# Fitting an antibody to a phage head-tail adaptor

The target, a putative SPP1-family phage head-tail adaptor from Bacillaceae, posed a problem of mixed chemistry. Its strands placed valines beside lysines and glutamates, and its neighboring loops were largely polar. Covering such a surface means burying hydrocarbon while finding partners for polar groups that give up their water.

Target sequence: MNIGRLKHRISLIEEVQTETTNGFKQKEWVEVKKTWSDIHTYQRSKKVENDKEFEEVTIVFTLRYQTINKNHRIRYQGKDFIIQSVQDKTFEKRFLEVSASEVV

Starting antibody Fv: VH: EVKLLESGPGLVQPSQTLSLTCTVSGFSDDSDSDSWVRQPPGKGLEWIAAITDNGALLYNSALKSRLSINRDTSKSQVFLKMNSLQTEDTAIYFCTRGNLSGGFEYWGPGTMVTVSS VL: DIQMTQSPPSLSASLGDKVTITCQASQDIQILLAWYQQKPGKAPRQLIRYARIPMLGTPSRFSGSGSGRDFSFSISNVASEDIASYYCLQAEPLSTFGAGTKLEIK

In silico complex, binder last:
Amino acid sequence: MNIGRLKHRISLIEEVQTETTNGFKQKEWVEVKKTWSDIHTYQRSKKVENDKEFEEVTIVFTLRYQTINKNHRIRYQGKDFIIQSVQDKTFEKRFLEVSASEVV
Amino acid sequence: EVKLLESGPGLVQPSQTLSLTCTVSGFSDDSDSDSWVRQPPGKGLEWIAAITDNGALLYNSALKSRLSINRDTSKSQVFLKMNSLQTEDTAIYFCTRGNLSGGFEYWGPGTMVTVSS
Amino acid sequence: DIQMTQSPPSLSASLGDKVTITCQASQDIQILLAWYQQKPGKAPRQLIRYARIPMLGTPSRFSGSGSGRDFSFSISNVASEDIASYYCLQAEPLSTFGAGTKLEIK
């Protein structure tokens, strides 16, 4: 993997719980980290949910090896992507392949 | 509602191996890892090691050659082993649970380890 | 490895004062910084995550700010229960604590 290929800037975002001055709990999405990524679009699939048809776009993000937790999503060009899988396919701890889906 | 409790030997001799156990109870949606943090008497906090829920192992670079962290998920326990103890390893050892990006939210009360001949 | 330079090492304040503690990272850590309070004989308590977001239950007089390399933590209206040591933590692995700041009340 040539690191010069990682030319797109993406954000890892996390939903965090905060408290208002009145004590009400609220949640907000916080950009916790920006990182460089290569991006590939794979398989536009169709899902049926509640008898409605949706198009699911799957994107594979290639990142430098780093911690990604179950509460992260990816934000790129104003769109949010739910992480489906995180894989170190070569077991070398150099790069991660992150499969993620936007539901529009 | 996460609770952590450390257990360890208290007094050990130089050159021996330290073995610490952290028992973790309760659940938090936001946590992704367990860590060990130590504090020598009168001094600051030092992160030692972490194990993520996905099994990644992370070690403080200065201590890495002497450290081993592992987990028994069936017993909800995290273990730290530190070889070749010296007197400067005397510290309170804390077990923590939290989010590696957001910090260590849950702490045990700590266990004192004294390394002395 | 990332080094964290925390200052000052100690502070003496009067009740009601505003105090500020700083941490500087040796490299850009974005907003991946936490703040802790440790009272004598107790485990640390996390007050702030992601540089500026308070943990649930953190009194509103505690605040954090900064990004990149330069971070600040402030206590407004200092009270006697704020006597403690305060630490920053660079949270991204491999994690690093600042050296700490001991707050005393005059």

Binder residues are marked HC (heavy chain) or LC (light chain), numbered sequentially along each chain, and unmarked residues belong to the target. Every structure and effect below was computed, and none was confirmed by experiment. Each mutant was built from and compared with the current lead, initially the starting design.

## 1. HC Asp32Ser with LC Arg49Gly

This double mutant had far lower predicted affinity than the current lead. HC Asp32 in CDR-H1 had hydrogen-bonded to and rested against target Asn69. LC Arg49, a framework residue, had lain against Val16 and bonded to the Gln17 backbone. No reliable complex emerged with the shorter side chains, and either substitution could have been responsible.

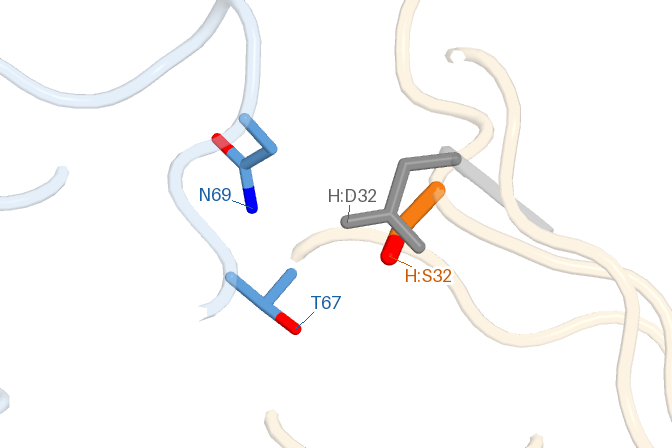
HC Asp32Ser, laid onto the earlier pose near target Thr67 and Asn69, with the old side chain gray, the new one orange and target residues blue. Here and below, any dashes link polar atoms that lie close in one sampled model; the text goes by what most predictions agree on, which may be fewer bonds.

## 2. LC Gln30Gly

Our calculations indicated that LC Gln30Gly strongly disfavored complex formation. The CDR-L1 glutamine had lain along target Lys33 and Lys34 and hydrogen-bonded to the Lys34 backbone. Glycine, which has no side chain and loosens loops, left the pose uncertain.

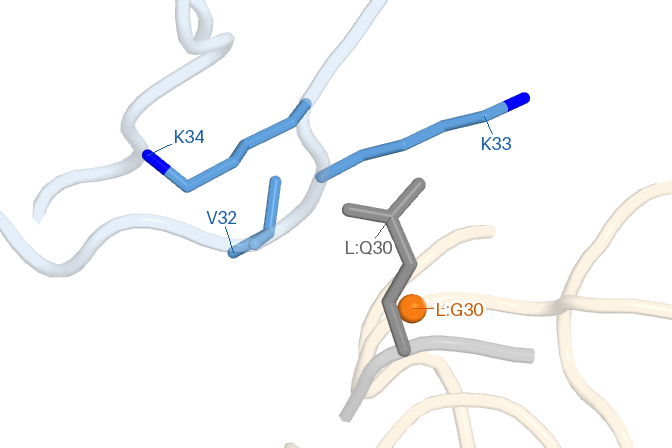
LC Gln30Gly beside target Val32, Lys33 and Lys34.

## 3. HC Asn99Lys with LC Leu32Phe

Under these substitutions, modelled affinity moved sharply downward. HC Asn99 in CDR-H3 had hydrogen-bonded to target Glu14 and Asn69, while LC Leu32 in CDR-L1 had leaned on Lys33. Either larger replacement might have crowded the interface, but no dependable pose was available to show it.

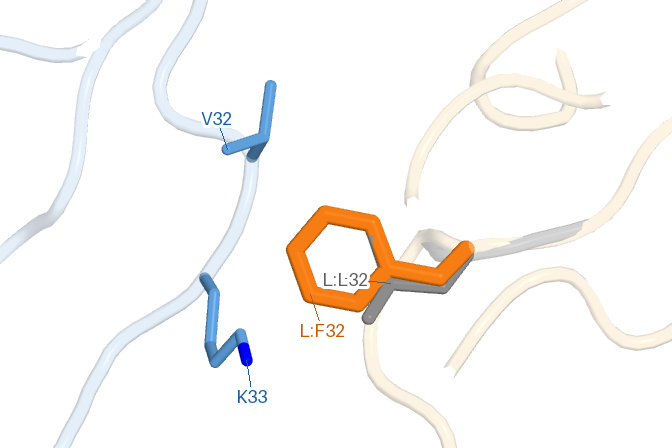
LC Leu32Phe, laid onto the earlier pose near target Val32 and Lys33.

## 4. LC Ile31Thr

Mutant LC Ile31Thr had much lower predicted affinity. The CDR-L1 isoleucine had made a hydrophobic contact with target Val32, and the mutant could not be placed confidently. Threonine keeps the branching but is smaller and polar, so it probably covered the valine poorly.

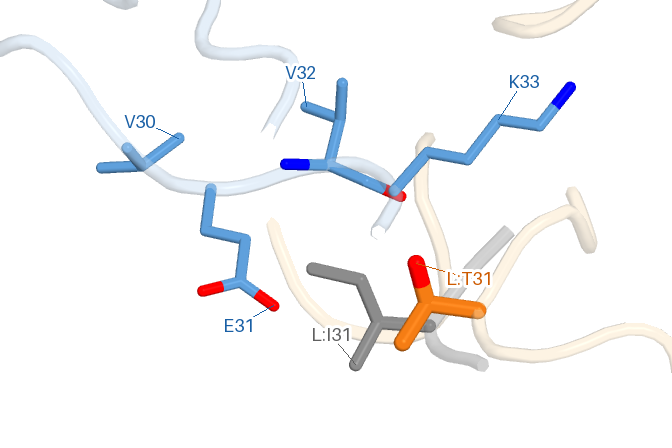
LC Ile31Thr beside target residues Val30 through Lys33.

## 5. HC Ala56Ser

Our calculations indicated that HC Ala56Ser was roughly neutral toward complex formation. The CDR-H2 alanine had no steady contact, whereas serine hydrogen-bonded to target Tyr65. The new bond may merely have replaced bonds to water. Alanine was retained.

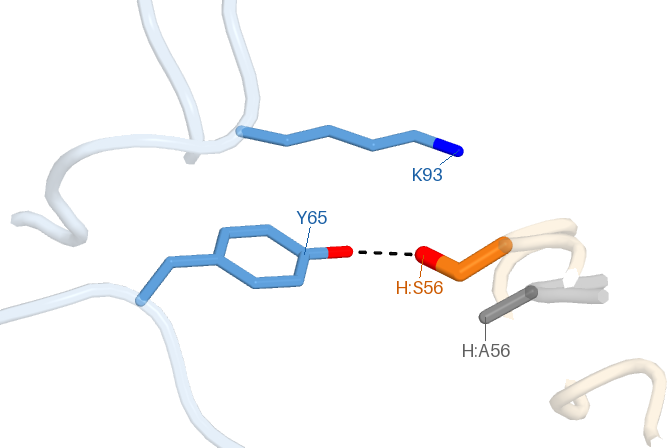
HC Ala56Ser near target Tyr65 and Lys93.

## 6. LC Glu92Leu

Under LC Glu92Leu, expected affinity fell steeply. The CDR-L3 glutamate had formed a salt bridge with target Lys33. Leucine could not pair with that charge, which plausibly explained why no convincing complex was found.

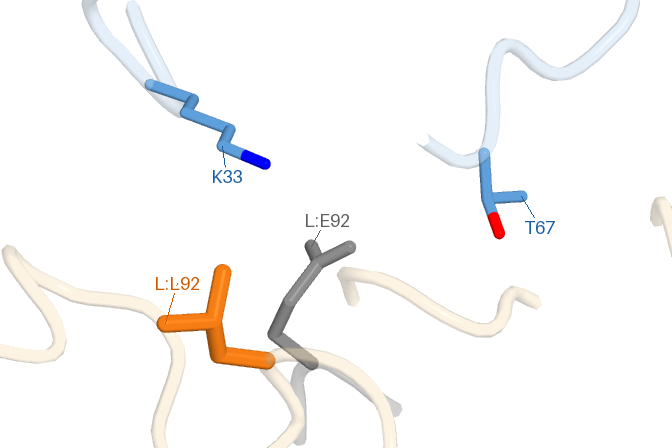
LC Glu92Leu near target Lys33 and Thr67.

## 7. LC Ile31Arg

Mutant LC Ile31Arg was predicted to bind far more weakly. Isoleucine's contact with target Val32 gave way to an unresolved pose. Together with the threonine result, this suggested that the position needed nonpolar bulk, which neither a small polar nor a long charged side chain supplied.

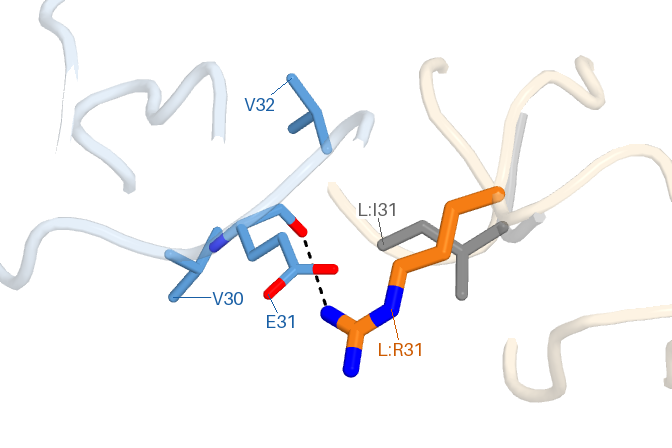
LC Ile31Arg beside target Val30, Glu31 and Val32.

## 8. LC Glu92Met

Our calculations indicated that LC Glu92Met heavily disfavored association. Methionine offered length and flexibility but no salt bridge to target Lys33, and it gave no trustworthy pose. As with leucine, the missing carboxylate was the likely cause.

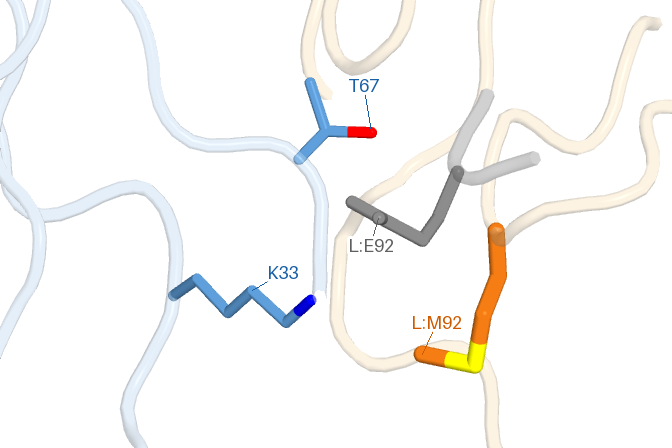
LC Glu92Met near target Lys33 and Thr67.

## 9. LC Leu56Asp

Under LC Leu56Asp, computed affinity dropped markedly and the pose became uncertain. The CDR-L2 leucine had only grazed target Gln17, too little contact to explain the result. Repulsion between the aspartate and nearby target Glu19 was one possibility.

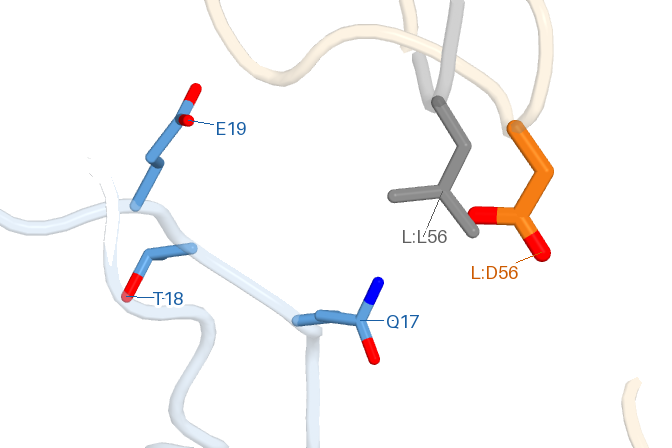
LC Leu56Asp near target Gln17, Thr18 and Glu19.

## 10. HC Ser31Asn

Mutant HC Ser31Asn had higher predicted affinity and became the current lead. In CDR-H1, serine's backbone hydrogen bond to target Lys70 gave way to asparagine resting against that lysine. HC Asp29 lost its backbone bond to Asn71, and HC Asp32 lost its contacts with Asn69. The loop may have settled differently, but these contacts did not account for the gain.

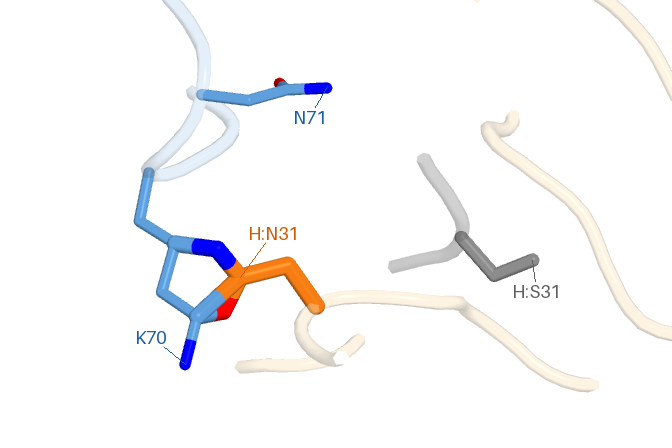
HC Ser31Asn near target Lys70 and Asn71, with the old binder laid onto the new pose.

## 11. HC Asp53Trp

Our calculations indicated that HC Asp53Trp favored complex formation, and it was carried forward. The CDR-H2 aspartate had scarcely reached target Asn69 and Lys70. Tryptophan lay against both and hydrogen-bonded to the Ile68 backbone. Its indole, a broad ring with an NH donor, apparently suited this loop by combining surface coverage with polar pairing. Elsewhere, HC Asn99 settled against Asn69, LC Ile53 against Val16, and LC Glu92 gained a hydrogen bond to Thr67.

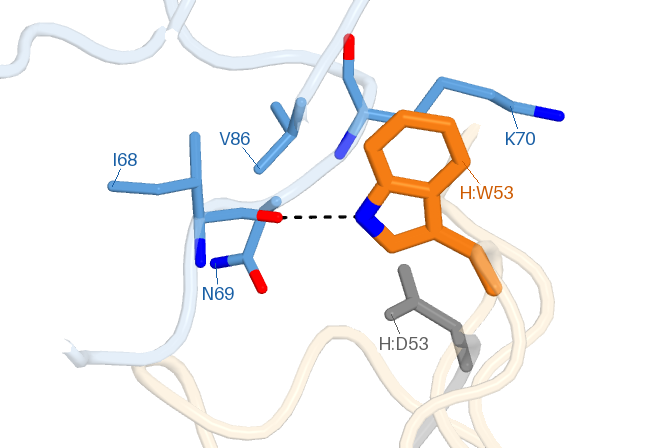
HC Asp53Trp with target Ile68, Asn69, Lys70 and Val86.

## 12. LC Ile53Leu with LC Pro93Leu

Under this pair, modelled affinity hardly moved, and neither substitution was kept. LC Ile53 in CDR-L2 had covered target Val16 and Val30, whereas leucine reached only Val30. In CDR-L3, replacing LC Pro93 shifted its contact from Thr67 to Tyr65, and LC Glu92 lost its bond to Thr67. The changes may have been individually small or may have offset each other.

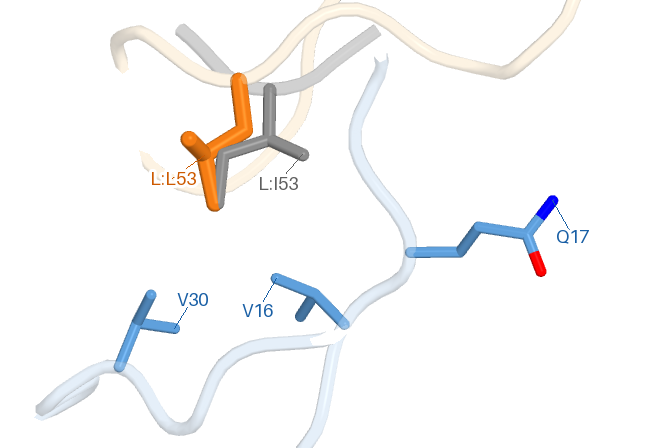
LC Ile53Leu near target Val16, Gln17 and Val30.

## 13. LC Leu32Thr

Mutant LC Leu32Thr had similar predicted affinity and was not adopted. Leucine had leaned on target Lys33, while threonine only brushed Val32. LC Tyr50 gained a hydrogen bond to Asn69, and LC Pro93 lost contact with Thr67. The leucine's contact thus seemed dispensable, or was compensated.

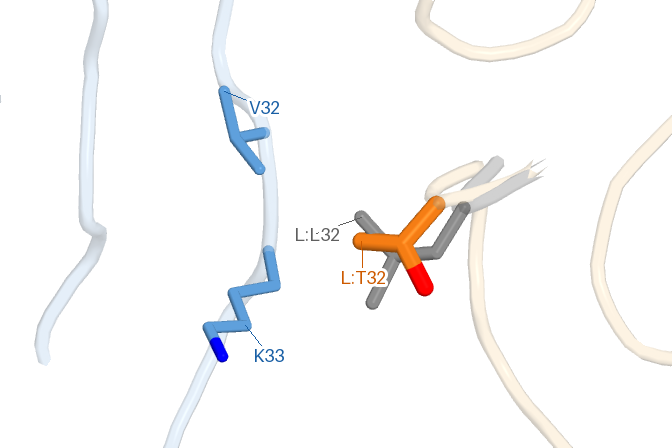
LC Leu32Thr beside target Val32 and Lys33.

## 14. LC Tyr50Leu

Our calculations indicated that LC Tyr50Leu greatly disfavored binding. The CDR-L2 tyrosine had hydrogen-bonded to target Glu14 and lain against both Glu14 and Val32. Leucine kept only the valine contact, which LC Leu32 now shared, and HC Asn99 also lost its bond to Glu14. Stripping this carboxylate of its partners probably cost more than hydrophobic contact could repay.

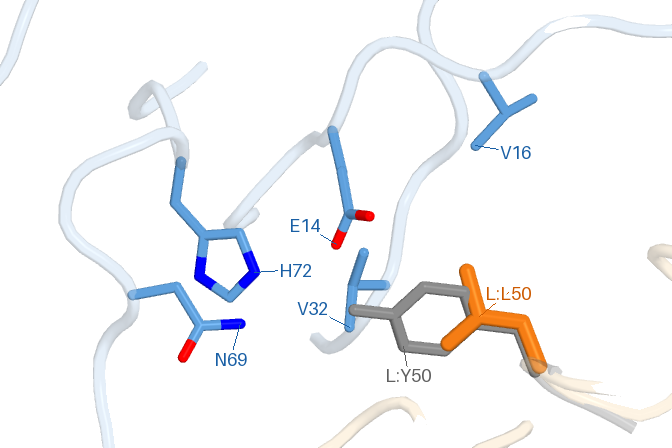
LC Tyr50Leu with target Glu14, Val16, Val32, Asn69 and His72.

## 15. HC Leu58Gly with LC Leu32Phe

Under these substitutions, expected affinity moved far downward, with no reliable pose. HC Leu58 in CDR-H2 had lightly touched target Tyr65, Thr67 and Lys93, and LC Leu32 had contacted Lys33. Phenylalanine had now appeared in two unfavorable mutants, whereas the smaller threonine was tolerated. This hinted at limited room, although phenylalanine was never tested alone.

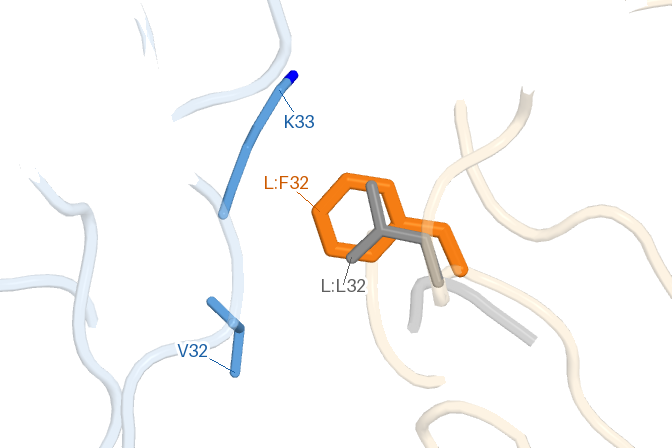
LC Leu32Phe beside target Val32 and Lys33.

## 16. HC Ser101Met with LC Pro54Leu

This double mutant had higher predicted affinity, and both substitutions entered the current lead. HC Ser101 in CDR-H3 had hydrogen-bonded to target Thr67. Methionine instead nestled among Leu12, Lys33, Gln66, Thr67 and His72, its flexible chain apparently filling space between strands and loop. LC position 54 in CDR-L2 made no steady contact before or after. Methionine was the likelier contributor, but the two effects were not separated.

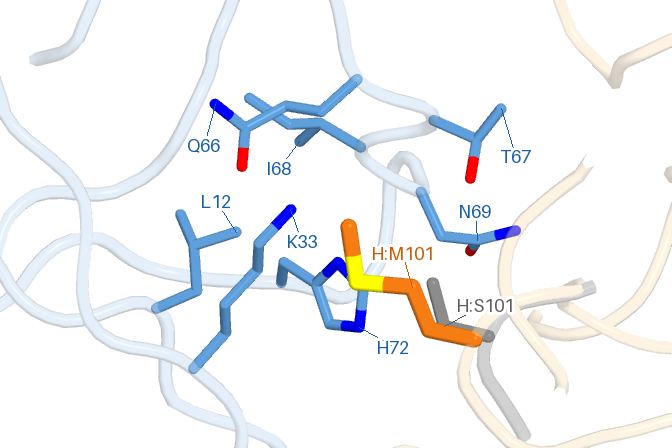
HC Ser101Met among target Leu12, Lys33, Gln66 through Asn69, and His72.

## 17. LC Pro93Leu

Our calculations indicated that LC Pro93Leu alone was about neutral toward complex formation. As before, proline's contact with target Thr67 was exchanged for leucine's with Tyr65, apparently an even trade. Proline stayed.

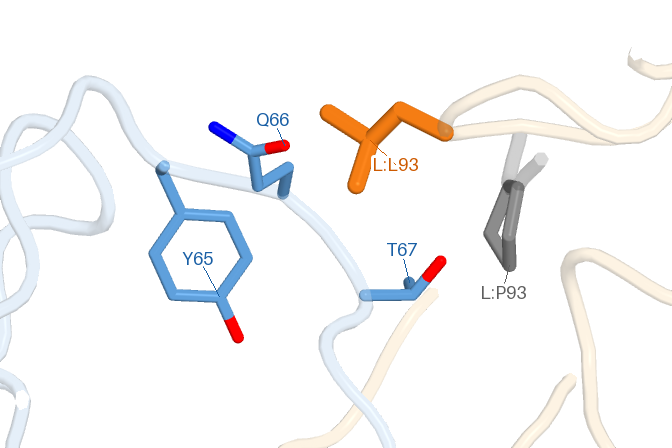
LC Pro93Leu near target Tyr65, Gln66 and Thr67.

## What the predictions favored

The best design was mutant 16, carrying HC Ser31Asn, HC Asp53Trp, HC Ser101Met and LC Pro54Leu. Its interface was confidently modelled, and its predicted binding far exceeded that of the starting design.

Final sequence: VH: EVKLLESGPGLVQPSQTLSLTCTVSGFSDDNDSDSWVRQPPGKGLEWIAAITWNGALLYNSALKSRLSINRDTSKSQVFLKMNSLQTEDTAIYFCTRGNLMGGFEYWGPGTMVTVSS VL: DIQMTQSPPSLSASLGDKVTITCQASQDIQILLAWYQQKPGKAPRQLIRYARILMLGTPSRFSGSGSGRDFSFSISNVASEDIASYYCLQAEPLSTFGAGTKLEIK

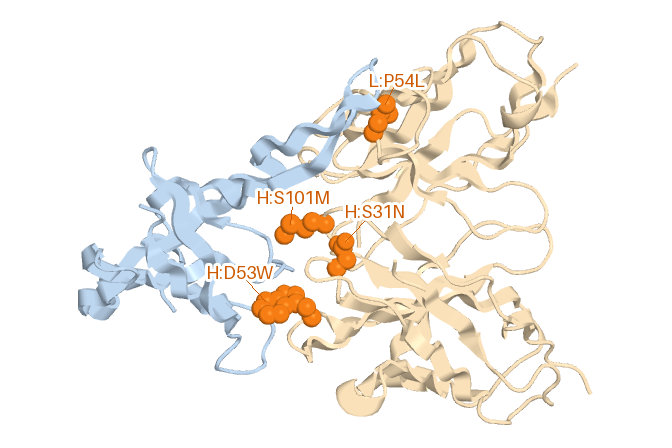
The final complex, with the target pale blue, the binder pale orange and side chains that differ from the start as orange spheres.

Along the target's strands, the predictions favored matching each group's chemistry: a carboxylate at LC 92 for Lys33, a nonpolar isoleucine at LC 31 for Val32, and a glutamine at LC 30 for the Lys34 backbone. Target Glu14 was best served by hydrogen-bond donors, LC Tyr50 and HC Asn99.

At the target's loops, they favored fuller coverage. Tryptophan at HC 53 bonded to the Ile68 backbone and, in the final model, covered Asn69, Lys70 and Val86. Asparagine was preferred to serine at HC 31, and a flexible hydrophobic side chain at HC 101 probably helped beside Leu12 and His72.

New contacts with target Tyr65 brought no evident gain. The predictions argued against removing the partners of target Glu14 or the charge facing Lys33, and against glycine at LC 30, polar residues at LC 31, aspartate at LC 56 and, less certainly, phenylalanine at LC 32.